# A minibinder against profilin

Target, profilin: MAGWNAYIDNLMADGTCQDAAIVGYKDSPSVWAAVPGKTFVNITPAEVDILVGKDRSSFFVNGLTLGGQKCSVIRDSLLQDGEFTMDLRTKSTGGAPTFNITVTMTAKTLVLLMEINVHLPKFDQDFFFSFLVKLGV

Starting binder: SDEEEEVIEELAKFAEEVEELAKRGLDDEIEEAAERMTEIVRKKLGPNSPEAGRYIRGLWLYAIRLIR

Structure prediction before any mutation:
């Protein structure tokens, strides 16, 4: 299990995210790497099963949790070809600020990013897709 | 800028390299390519610049999507 922590450092490199994790979702779900001392490091197998589960509607009504943090589901395209993304927002308690979360699915993992600011545009996701278009991939 | 244009050219080479590595299932080599490309970005755009950080996040997301 070498090197996944380096992936976290590089995903965090542009300073727009406060938390990041790489999570295996196949067989026995587990956190492969995460920012220490934050929320995503505490993600459980049951929480992963909900994210990748066949029921794509109940979490719009009930929300879900990540590392015990309650979240609303804003948009779900996680299992859709050509998309593989899911957008979440943390739920506020006691007037605390809320933060956007992006979940991206790869062949073996989920990549989760929590933004620093609630009002950040989806610049990083749009930049990533524009980046792919510029490269012709 | 001239430096950013050079980074984009190197990223195109990186993308081609990691696509070929992914077809062969060479995940460790994909990671090594991402590390080399990260250093190129840091040298050309400055090691702590927000611009470098955006390219670094992008190339690692690209690599992660290809690792099997």
């Amino acid at each position: 299990m070498a090197g996944w922590n380096a992936y976290i450092d590089n995903l965090m490199a542009d300073g727009t995210c406060q938390d990041a994790a790489i999570v295996g979702y196949k067989d026995s779900p587990s956190v492969w790497a995460a920012v220490p001392g934050k929320t995503f490091v505490n993600i459980t197998p049951a929480e992963v099963d909900i994210l990748v589960g066949k029921d794509r509607s109940s979490f719009f009504v009930n929300g879900l949790t990540l590392g015990g943090q309650k979240c609303s589901v804003i948009r779900d395209s996680l299992l859709q070809d050509g998309e593989f993304t899911m957008d979440l927002r943390t739920k506020s308690t006691g007037g605390a600020p809320t933060f956007n979360i992006t979940v991206t699915m790869t062949a073996k993992t989920l990549v989760l990013l929590m933004e620093i600011n609630v009002h950040l545009p989806k610049f990083d996701q749009d930049f990533f897709f524009s980046f792919l278009v510029k490269l012709g991939v | 800028s001239d430096e950013e244009e050079e980074v984009i050219e190197e990223l195109a080479k990186f993308a081609e390299e990691v696509e070929e590595l992914a077809k062969r299932g060479l995940d460790d080599e994909i990671e090594e390519a991402a590390e080399r490309m990260t250093e190129i970005v840091r040298k050309k755009l400055g090691p702590n610049s927000p611009e470098a950080g955006r390219y670094i996040r992008g190339l690692w997301l690209y690599a992660i999507r290809l690792i099997r």

Every structure and every effect on binding described here is computed, not measured.

## Helix 3 and its neighbours

Round 1. Is binding to profilin increased, decreased or unchanged by the binder replacement I64L?

Prediction: Unchanged, so the starting design stays. On binder helix 3, I64 rests against profilin's Y7 and L11. Leucine keeps both and reaches profilin's I22, while binder L61 picks up profilin's V111. The site seems to accept either of these equally sized hydrophobic side chains, and the added contacts bring no clear benefit.

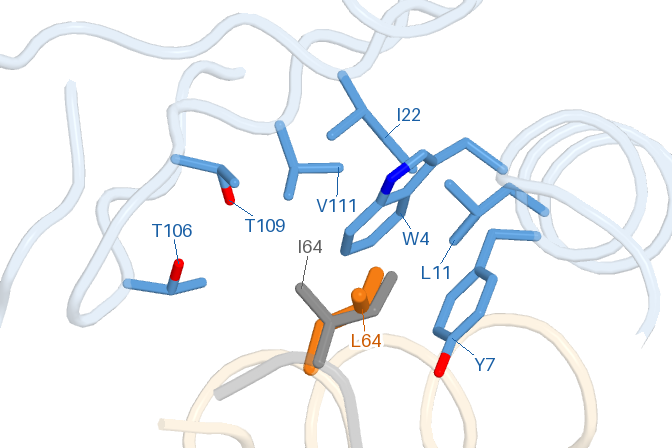
I64L, with the old side chain in gray, the new one in orange and profilin residues, including Y7, L11 and I22, in blue. The close-ups each come from a single predicted structure, whose polar contacts are dashed; the discussion ignores those that don't recur across predictions.

Round 2. Say we put A12Q/R57E into the binder. Gain, loss or no real change in binding?

Prediction: Loss. Binder R57 lies against profilin's L11, forms a salt bridge with its D14 and hydrogen-bonds to its T16, whereas A12, on binder helix 1, only grazes profilin's L135. The variant cannot be placed reliably on the target. A negative charge facing D14 is a plausible cause, although the two replacements are not separated.

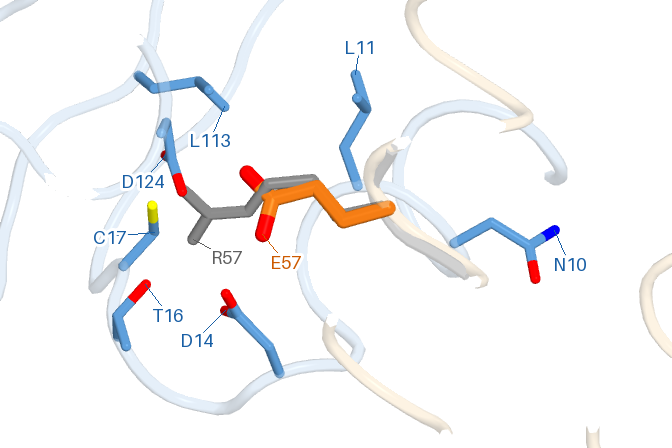
R57E beside profilin's L11, D14 and T16.

Round 3. Could you check whether I8N/R57Y gives profilin a stronger partner than the best design so far?

Prediction: No, a weaker one. Binder I8, on helix 1, just brushes profilin's L135, and the variant has no dependable bound structure. Tyrosine can pack and hydrogen-bond, but it lacks the charge to pair with profilin's D14. That may explain the decline, though a polar asparagine at position 8 could contribute.

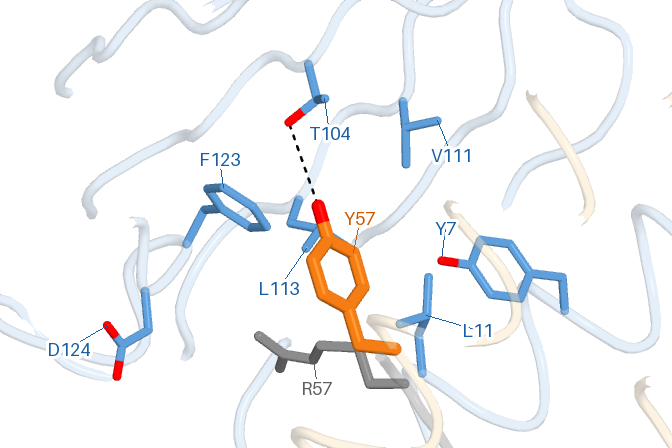
R57Y with profilin's L11, F123 and D124.

Round 4. In which direction does I56D shift affinity for profilin?

Prediction: Downward; affinity likely drops. Binder I56, on helix 3, leans on N10 and A13 in a profilin helix. With aspartate, the binding arrangement becomes uncertain. A short, charged side chain is probably a poor cover for this uncharged patch, which offers it no salt bridge.

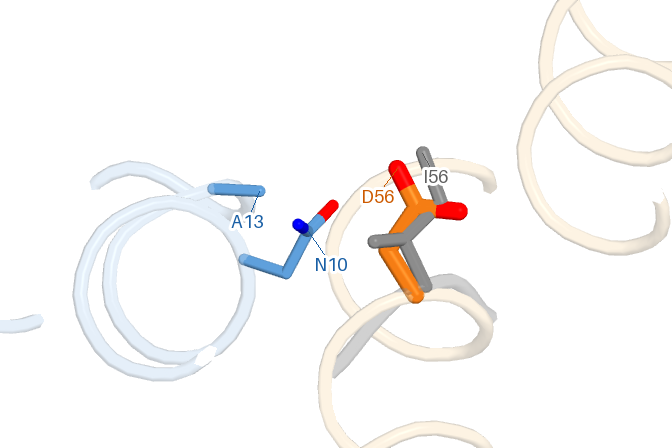
I56D next to profilin's N10 and A13.

Round 5. Judge the R42K/L59V variant: does binding to profilin drop?

Prediction: No, it holds steady, and the pair is not kept. R42, on binder helix 2, skims profilin's N10, and L59, on binder helix 3, skims its F131. Neither new residue makes a lasting contact with the target, suggesting that these marginal touches contribute little.

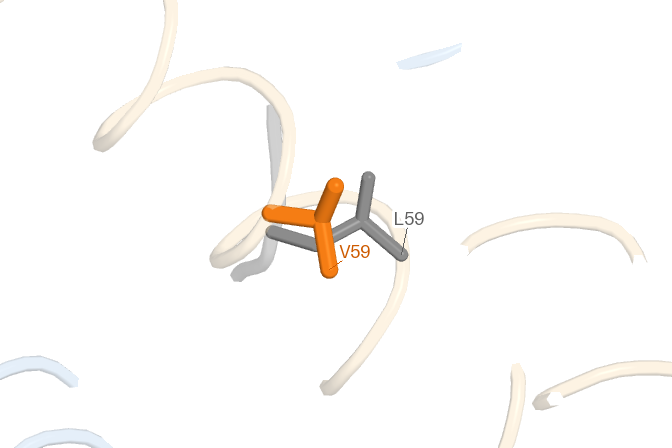
L59V, with no profilin residue near enough to be drawn.

Round 6. With I8T/W60L, does the binder become less sticky toward profilin?

Prediction: Yes, less sticky. The broad ring of W60, on binder helix 3, covers profilin's Y7 and N10, while binder I8 hardly reaches the target. No trustworthy complex emerges for the variant. Leucine probably cannot supply the same flat surface, but position 8 also changes, so the cause remains open.

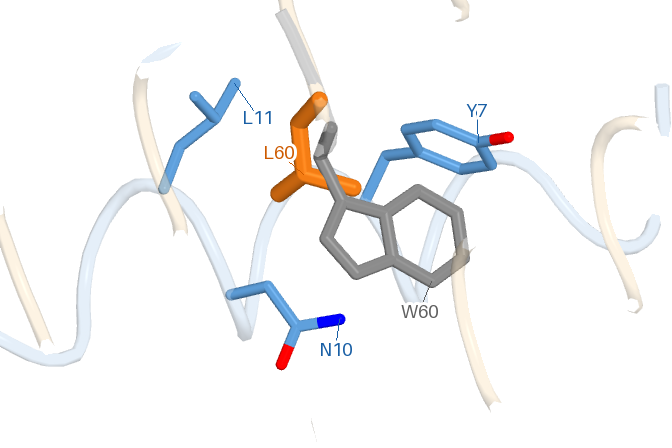
W60L near profilin's Y7, N10 and L11.

Round 7. Would you classify binding after the binder replacement L11D as increased, decreased or unchanged?

Prediction: Unchanged, leaving the starting design in place. Binder L11, on helix 1, sits against profilin's F131, which aspartate scarcely reaches. Elsewhere, binder I67 gains contact with profilin's W4. Tolerance of such a different side chain suggests that position 11 lies at the rim, where a charge can stay in water.

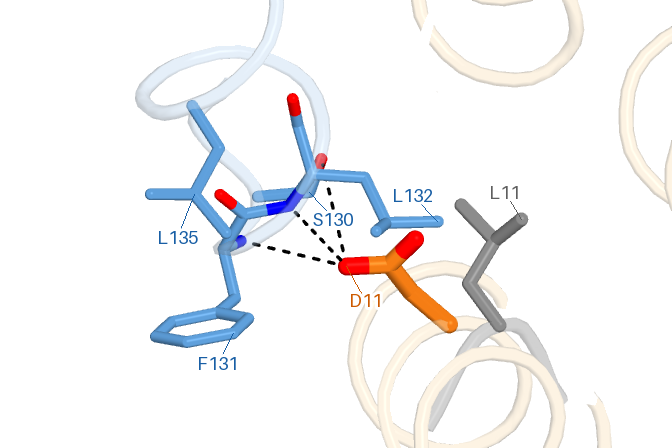
Binder L11D alongside profilin's F131, L132 and L135.

## Charged contacts and the hydrophobic core

Round 8. Suppose the binder carries R57K/I64L. Is that a gain, a loss or no real change in binding?

Prediction: Gain, and this becomes the best design so far. Binder K57 preserves arginine's contacts with profilin's L11, D14 and T16, and now packs against D14, which binder R54 stops doing. Binder L64 extends beyond profilin's Y7 and L11 to its W4, I22 and V111. Since I64L alone is neutral, the shorter, still positive lysine appears to matter, either by itself or together with leucine.

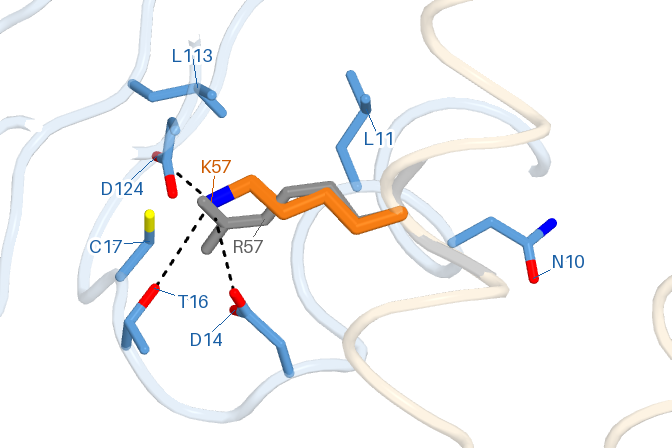
R57K among profilin's L11, D14, T16 and D124.

Round 9. Does adding Y62F/R65K give profilin a stronger partner than the best design so far?

Prediction: Yes, a stronger partner, and both helix 3 replacements are carried forward. Binder F62 retains tyrosine's contact with profilin's L132 and adds its F128. Binder K65 brushes profilin's T106, as arginine does, and now also its T104, while binder I67 gains profilin's K108. Removing the hydroxyl may suit the oily patch facing position 62, but neither replacement is tested alone.

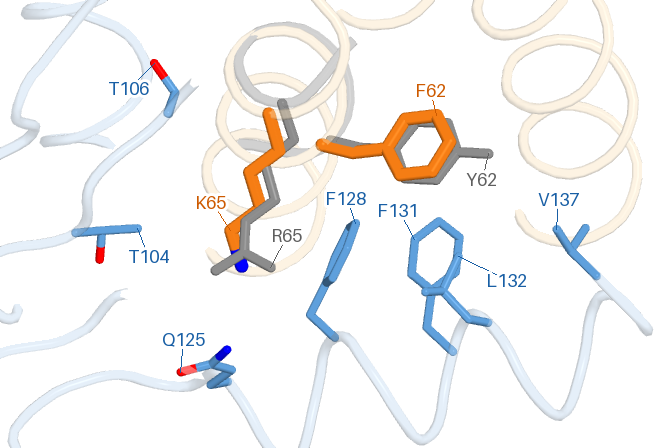
Y62F/R65K with profilin's T104, T106, F128 and L132.

Round 10. Which way does E31I/K57R move affinity for profilin?

Prediction: Downward; affinity likely drops sharply. Beforehand, E31 on binder helix 2 rests on profilin's Y7, and binder K57 engages its L11, D14, T16 and F123. Afterward, the binder's placement is unreliable. The reversal fits a preference for lysine, yet arginine is accommodated in the starting design, so losing glutamate may account for part of so large a fall.

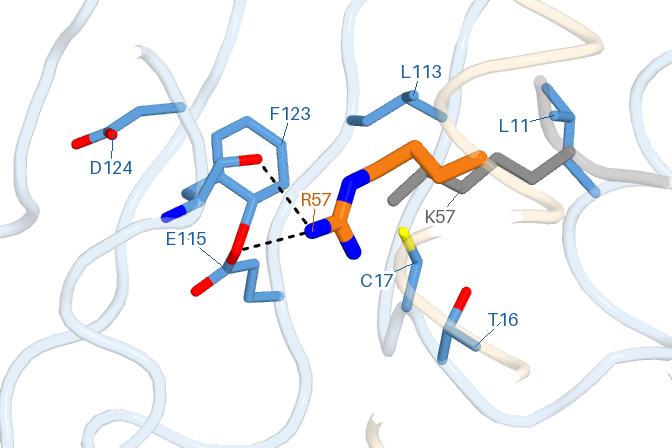
K57R near profilin's L11, T16, F123 and D124.

Round 11. Consider the K57I variant: does binding to profilin drop?

Prediction: Yes, it drops steeply, and no convincing complex is found. Isoleucine is hydrophobic like lysine's stem, but cannot form the salt bridge to profilin's D14 or the side-chain hydrogen bond to its T16. This lone replacement supports the inference that binder position 57 needs a flexible side chain with a positive tip.

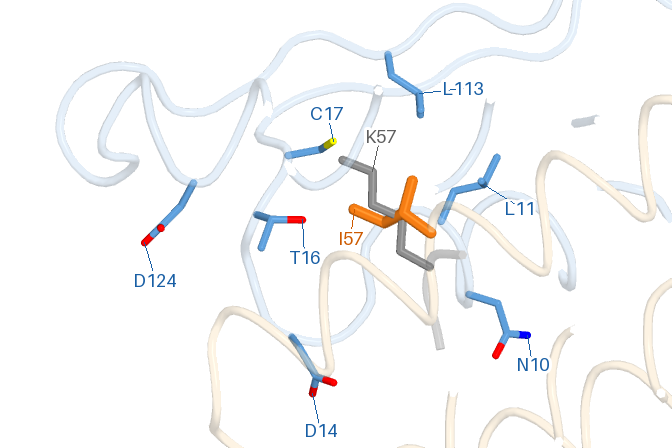
K57I beside profilin's L11, D14 and T16.

Round 12. Can you tell whether I56Y/G58A makes the binder less sticky toward profilin?

Prediction: Yes, far less sticky. On binder helix 3, Y56 keeps isoleucine's contacts with profilin's N10 and A13, and A58 settles against its F128, which glycine only grazes. Binder W60 gains a hydrogen bond to profilin's N10, while binder I67 loses profilin's K108. These contacts do not explain such a large decline.

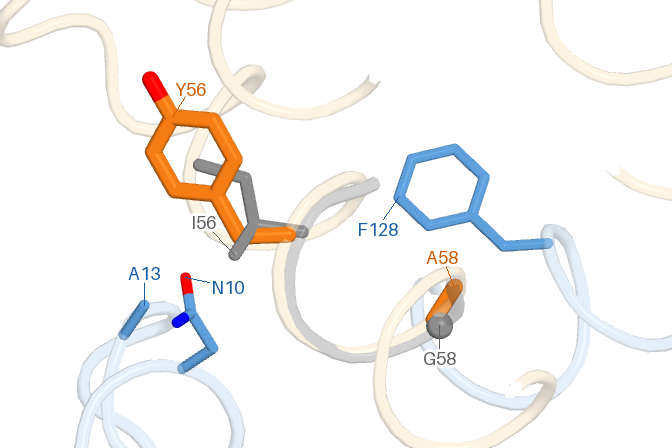
I56Y/G58A with profilin's N10, A13 and F128.

Round 13. Does L64M/K65S leave binding to profilin increased, decreased or unchanged?

Prediction: Decreased, by a wide margin. Binder L64 nestles among profilin's W4, Y7, L11, I22 and V111, whereas binder K65 only skims its T104 and T106. The variant's contacts cannot be assigned with confidence. Flexible methionine may fit the pocket less well than branched leucine, and serine may weaken the helix; either could be responsible.

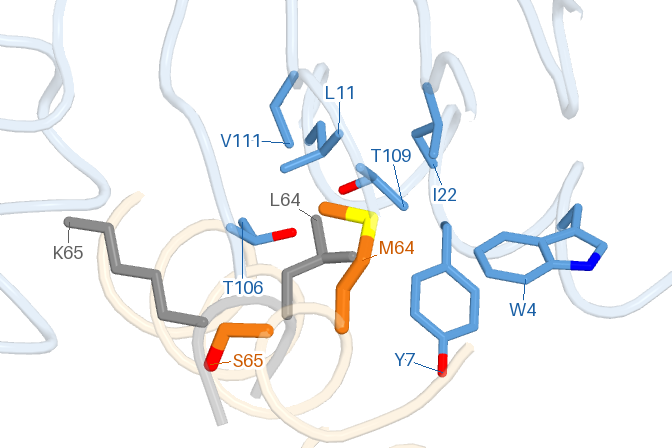
L64M/K65S among profilin's W4, Y7, I22, T106 and V111.

Round 14. Say we build L61F into the binder. Gain, loss or no real change in binding?

Prediction: A large gain, giving a new best design so far. On binder helix 3, L61 touches profilin's L11 and F123. Phenylalanine keeps the former and trades the latter for T104 and V111 in profilin's strands. The larger ring probably fills the space above that sheet more completely. The gain comes even though binder E31 and I67 lose contact with profilin's Y7 and K108, respectively.

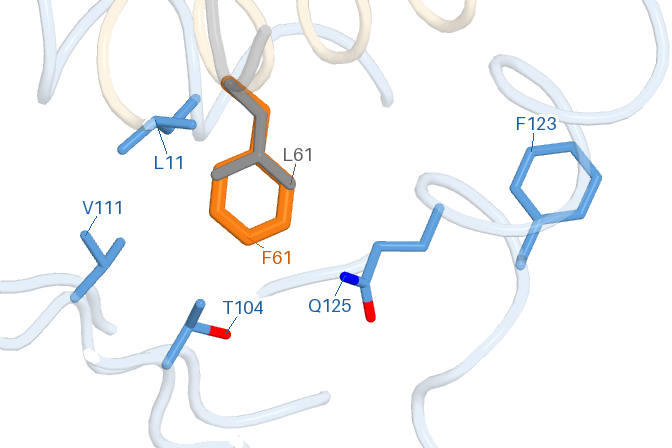
L61F with profilin's L11, T104, V111 and F123.

## The rim and the acidic patch

Round 15. Would A12D give profilin a stronger partner than the best design so far?

Prediction: No, a weaker one. On binder helix 1, a faint contact with profilin's L135 gives way to a salt bridge with its K134. Binder E31 also regains profilin's Y7, now with a hydrogen bond. However, binder F61 loses profilin's V111, and binder I67 loses its Y7. The new polar contacts may come at the expense of more valuable hydrophobic packing.

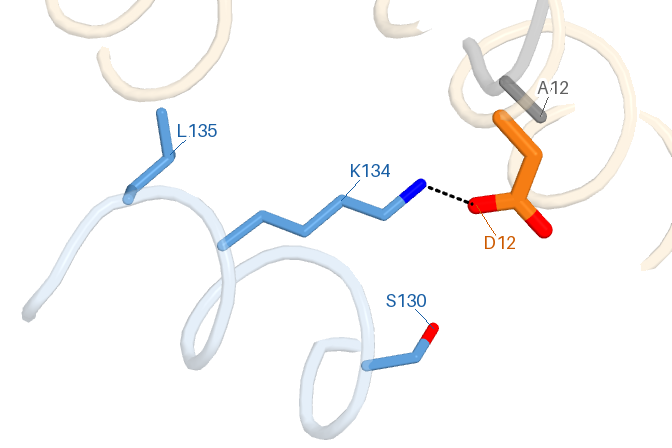
A12D near profilin's S130, K134 and L135.

Round 16. In which direction would you expect the binder replacements L11Q/I67L to shift affinity?

Prediction: Neither direction; affinity is likely unchanged, and the pair is not kept. Binder Q11 gives up leucine's contact with profilin's F131, in line with the earlier tolerance of aspartate. In the binder's terminal loop, L67 lies against profilin's W4 and Y7 just as isoleucine does, so either shape appears to serve.

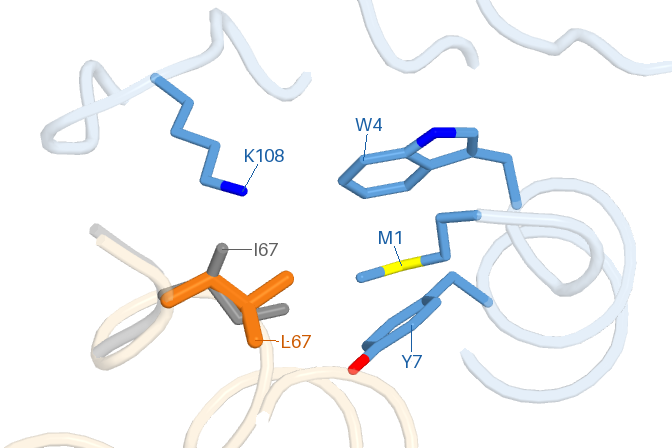
I67L beside profilin's W4, Y7 and K108.

Round 17. Judge K57I in the binder that now carries F61: does binding to profilin drop?

Prediction: Yes, it drops heavily. Here binder K57 forms salt bridges with profilin's D14 and D124, hydrogen-bonds to its T16 and lies along its L11. With isoleucine, the bound arrangement is again unresolved. The packing at position 61 apparently cannot make up for losing this charged anchor.

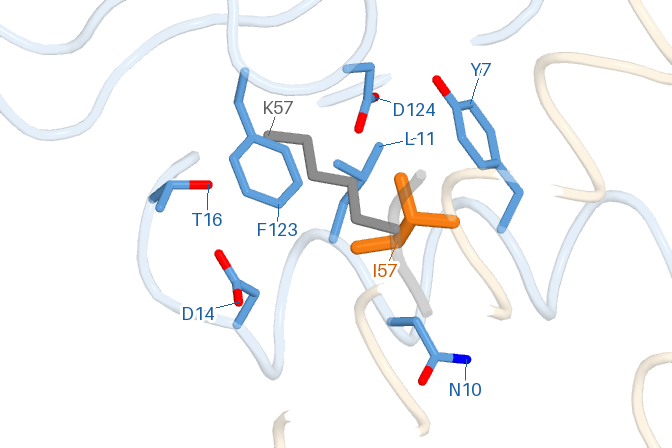
K57I among profilin's L11, D14, T16 and D124.

## The whole interface

The best design overall comes from round 14 and carries R57K/L61F/Y62F/I64L/R65K. It is predicted to bind far better than the starting design, and its interface is modelled with confidence.

Final binder: SDEEEEVIEELAKFAEEVEELAKRGLDDEIEEAAERMTEIVRKKLGPNSPEAGRYIKGLWFFALKLIR

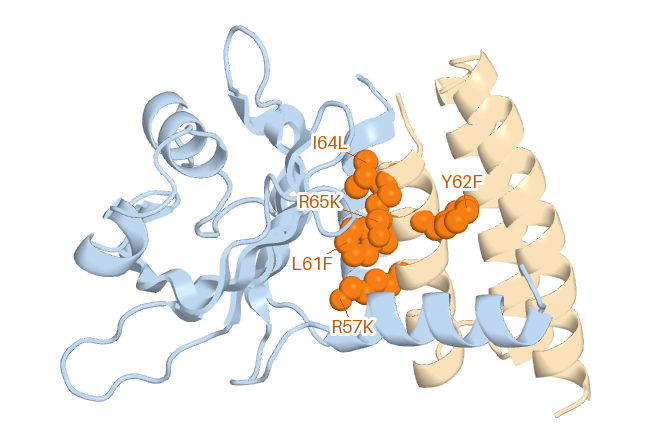
The final complex, with profilin in pale blue, the binder in pale orange and the side chains that differ from the start as orange spheres.

The predictions favor an interface carried by binder helix 3, with a positive charge beside a broad hydrophobic face. Lysine is preferred at position 57, where it reaches profilin's D14, T16 and D124. Phenylalanine at 61, against profilin's L11, T104 and V111, gives the clearest predicted gain from a single replacement.

Around these, the favored binder has isoleucine at 56 against profilin's N10 and A13, tryptophan at 60 over its A6, Y7 and N10, phenylalanine at 62 against its F128 and L132, and leucine at 64 in the pocket lined by its W4, Y7, I22 and V111. Support for binder W60, F62 and K65 comes only from paired replacements, and L64 is part of a gain only alongside K57. At the edges, binder position 67 accepts isoleucine or leucine, and position 11 tolerates polar side chains. Binder D27 pairs with profilin's K108, and binder R54 and Y55 rest on its F127, but these positions are untested.

The predictions disfavor an acidic or uncharged residue at binder position 57 and aspartate at 12 or 56. They also count against I8T/W60L, E31I/K57R, I56Y/G58A and L64M/K65S as pairs. An extra contact at the rim appears to be worth less than preserving the lysine anchor and the hydrophobic packing beside it.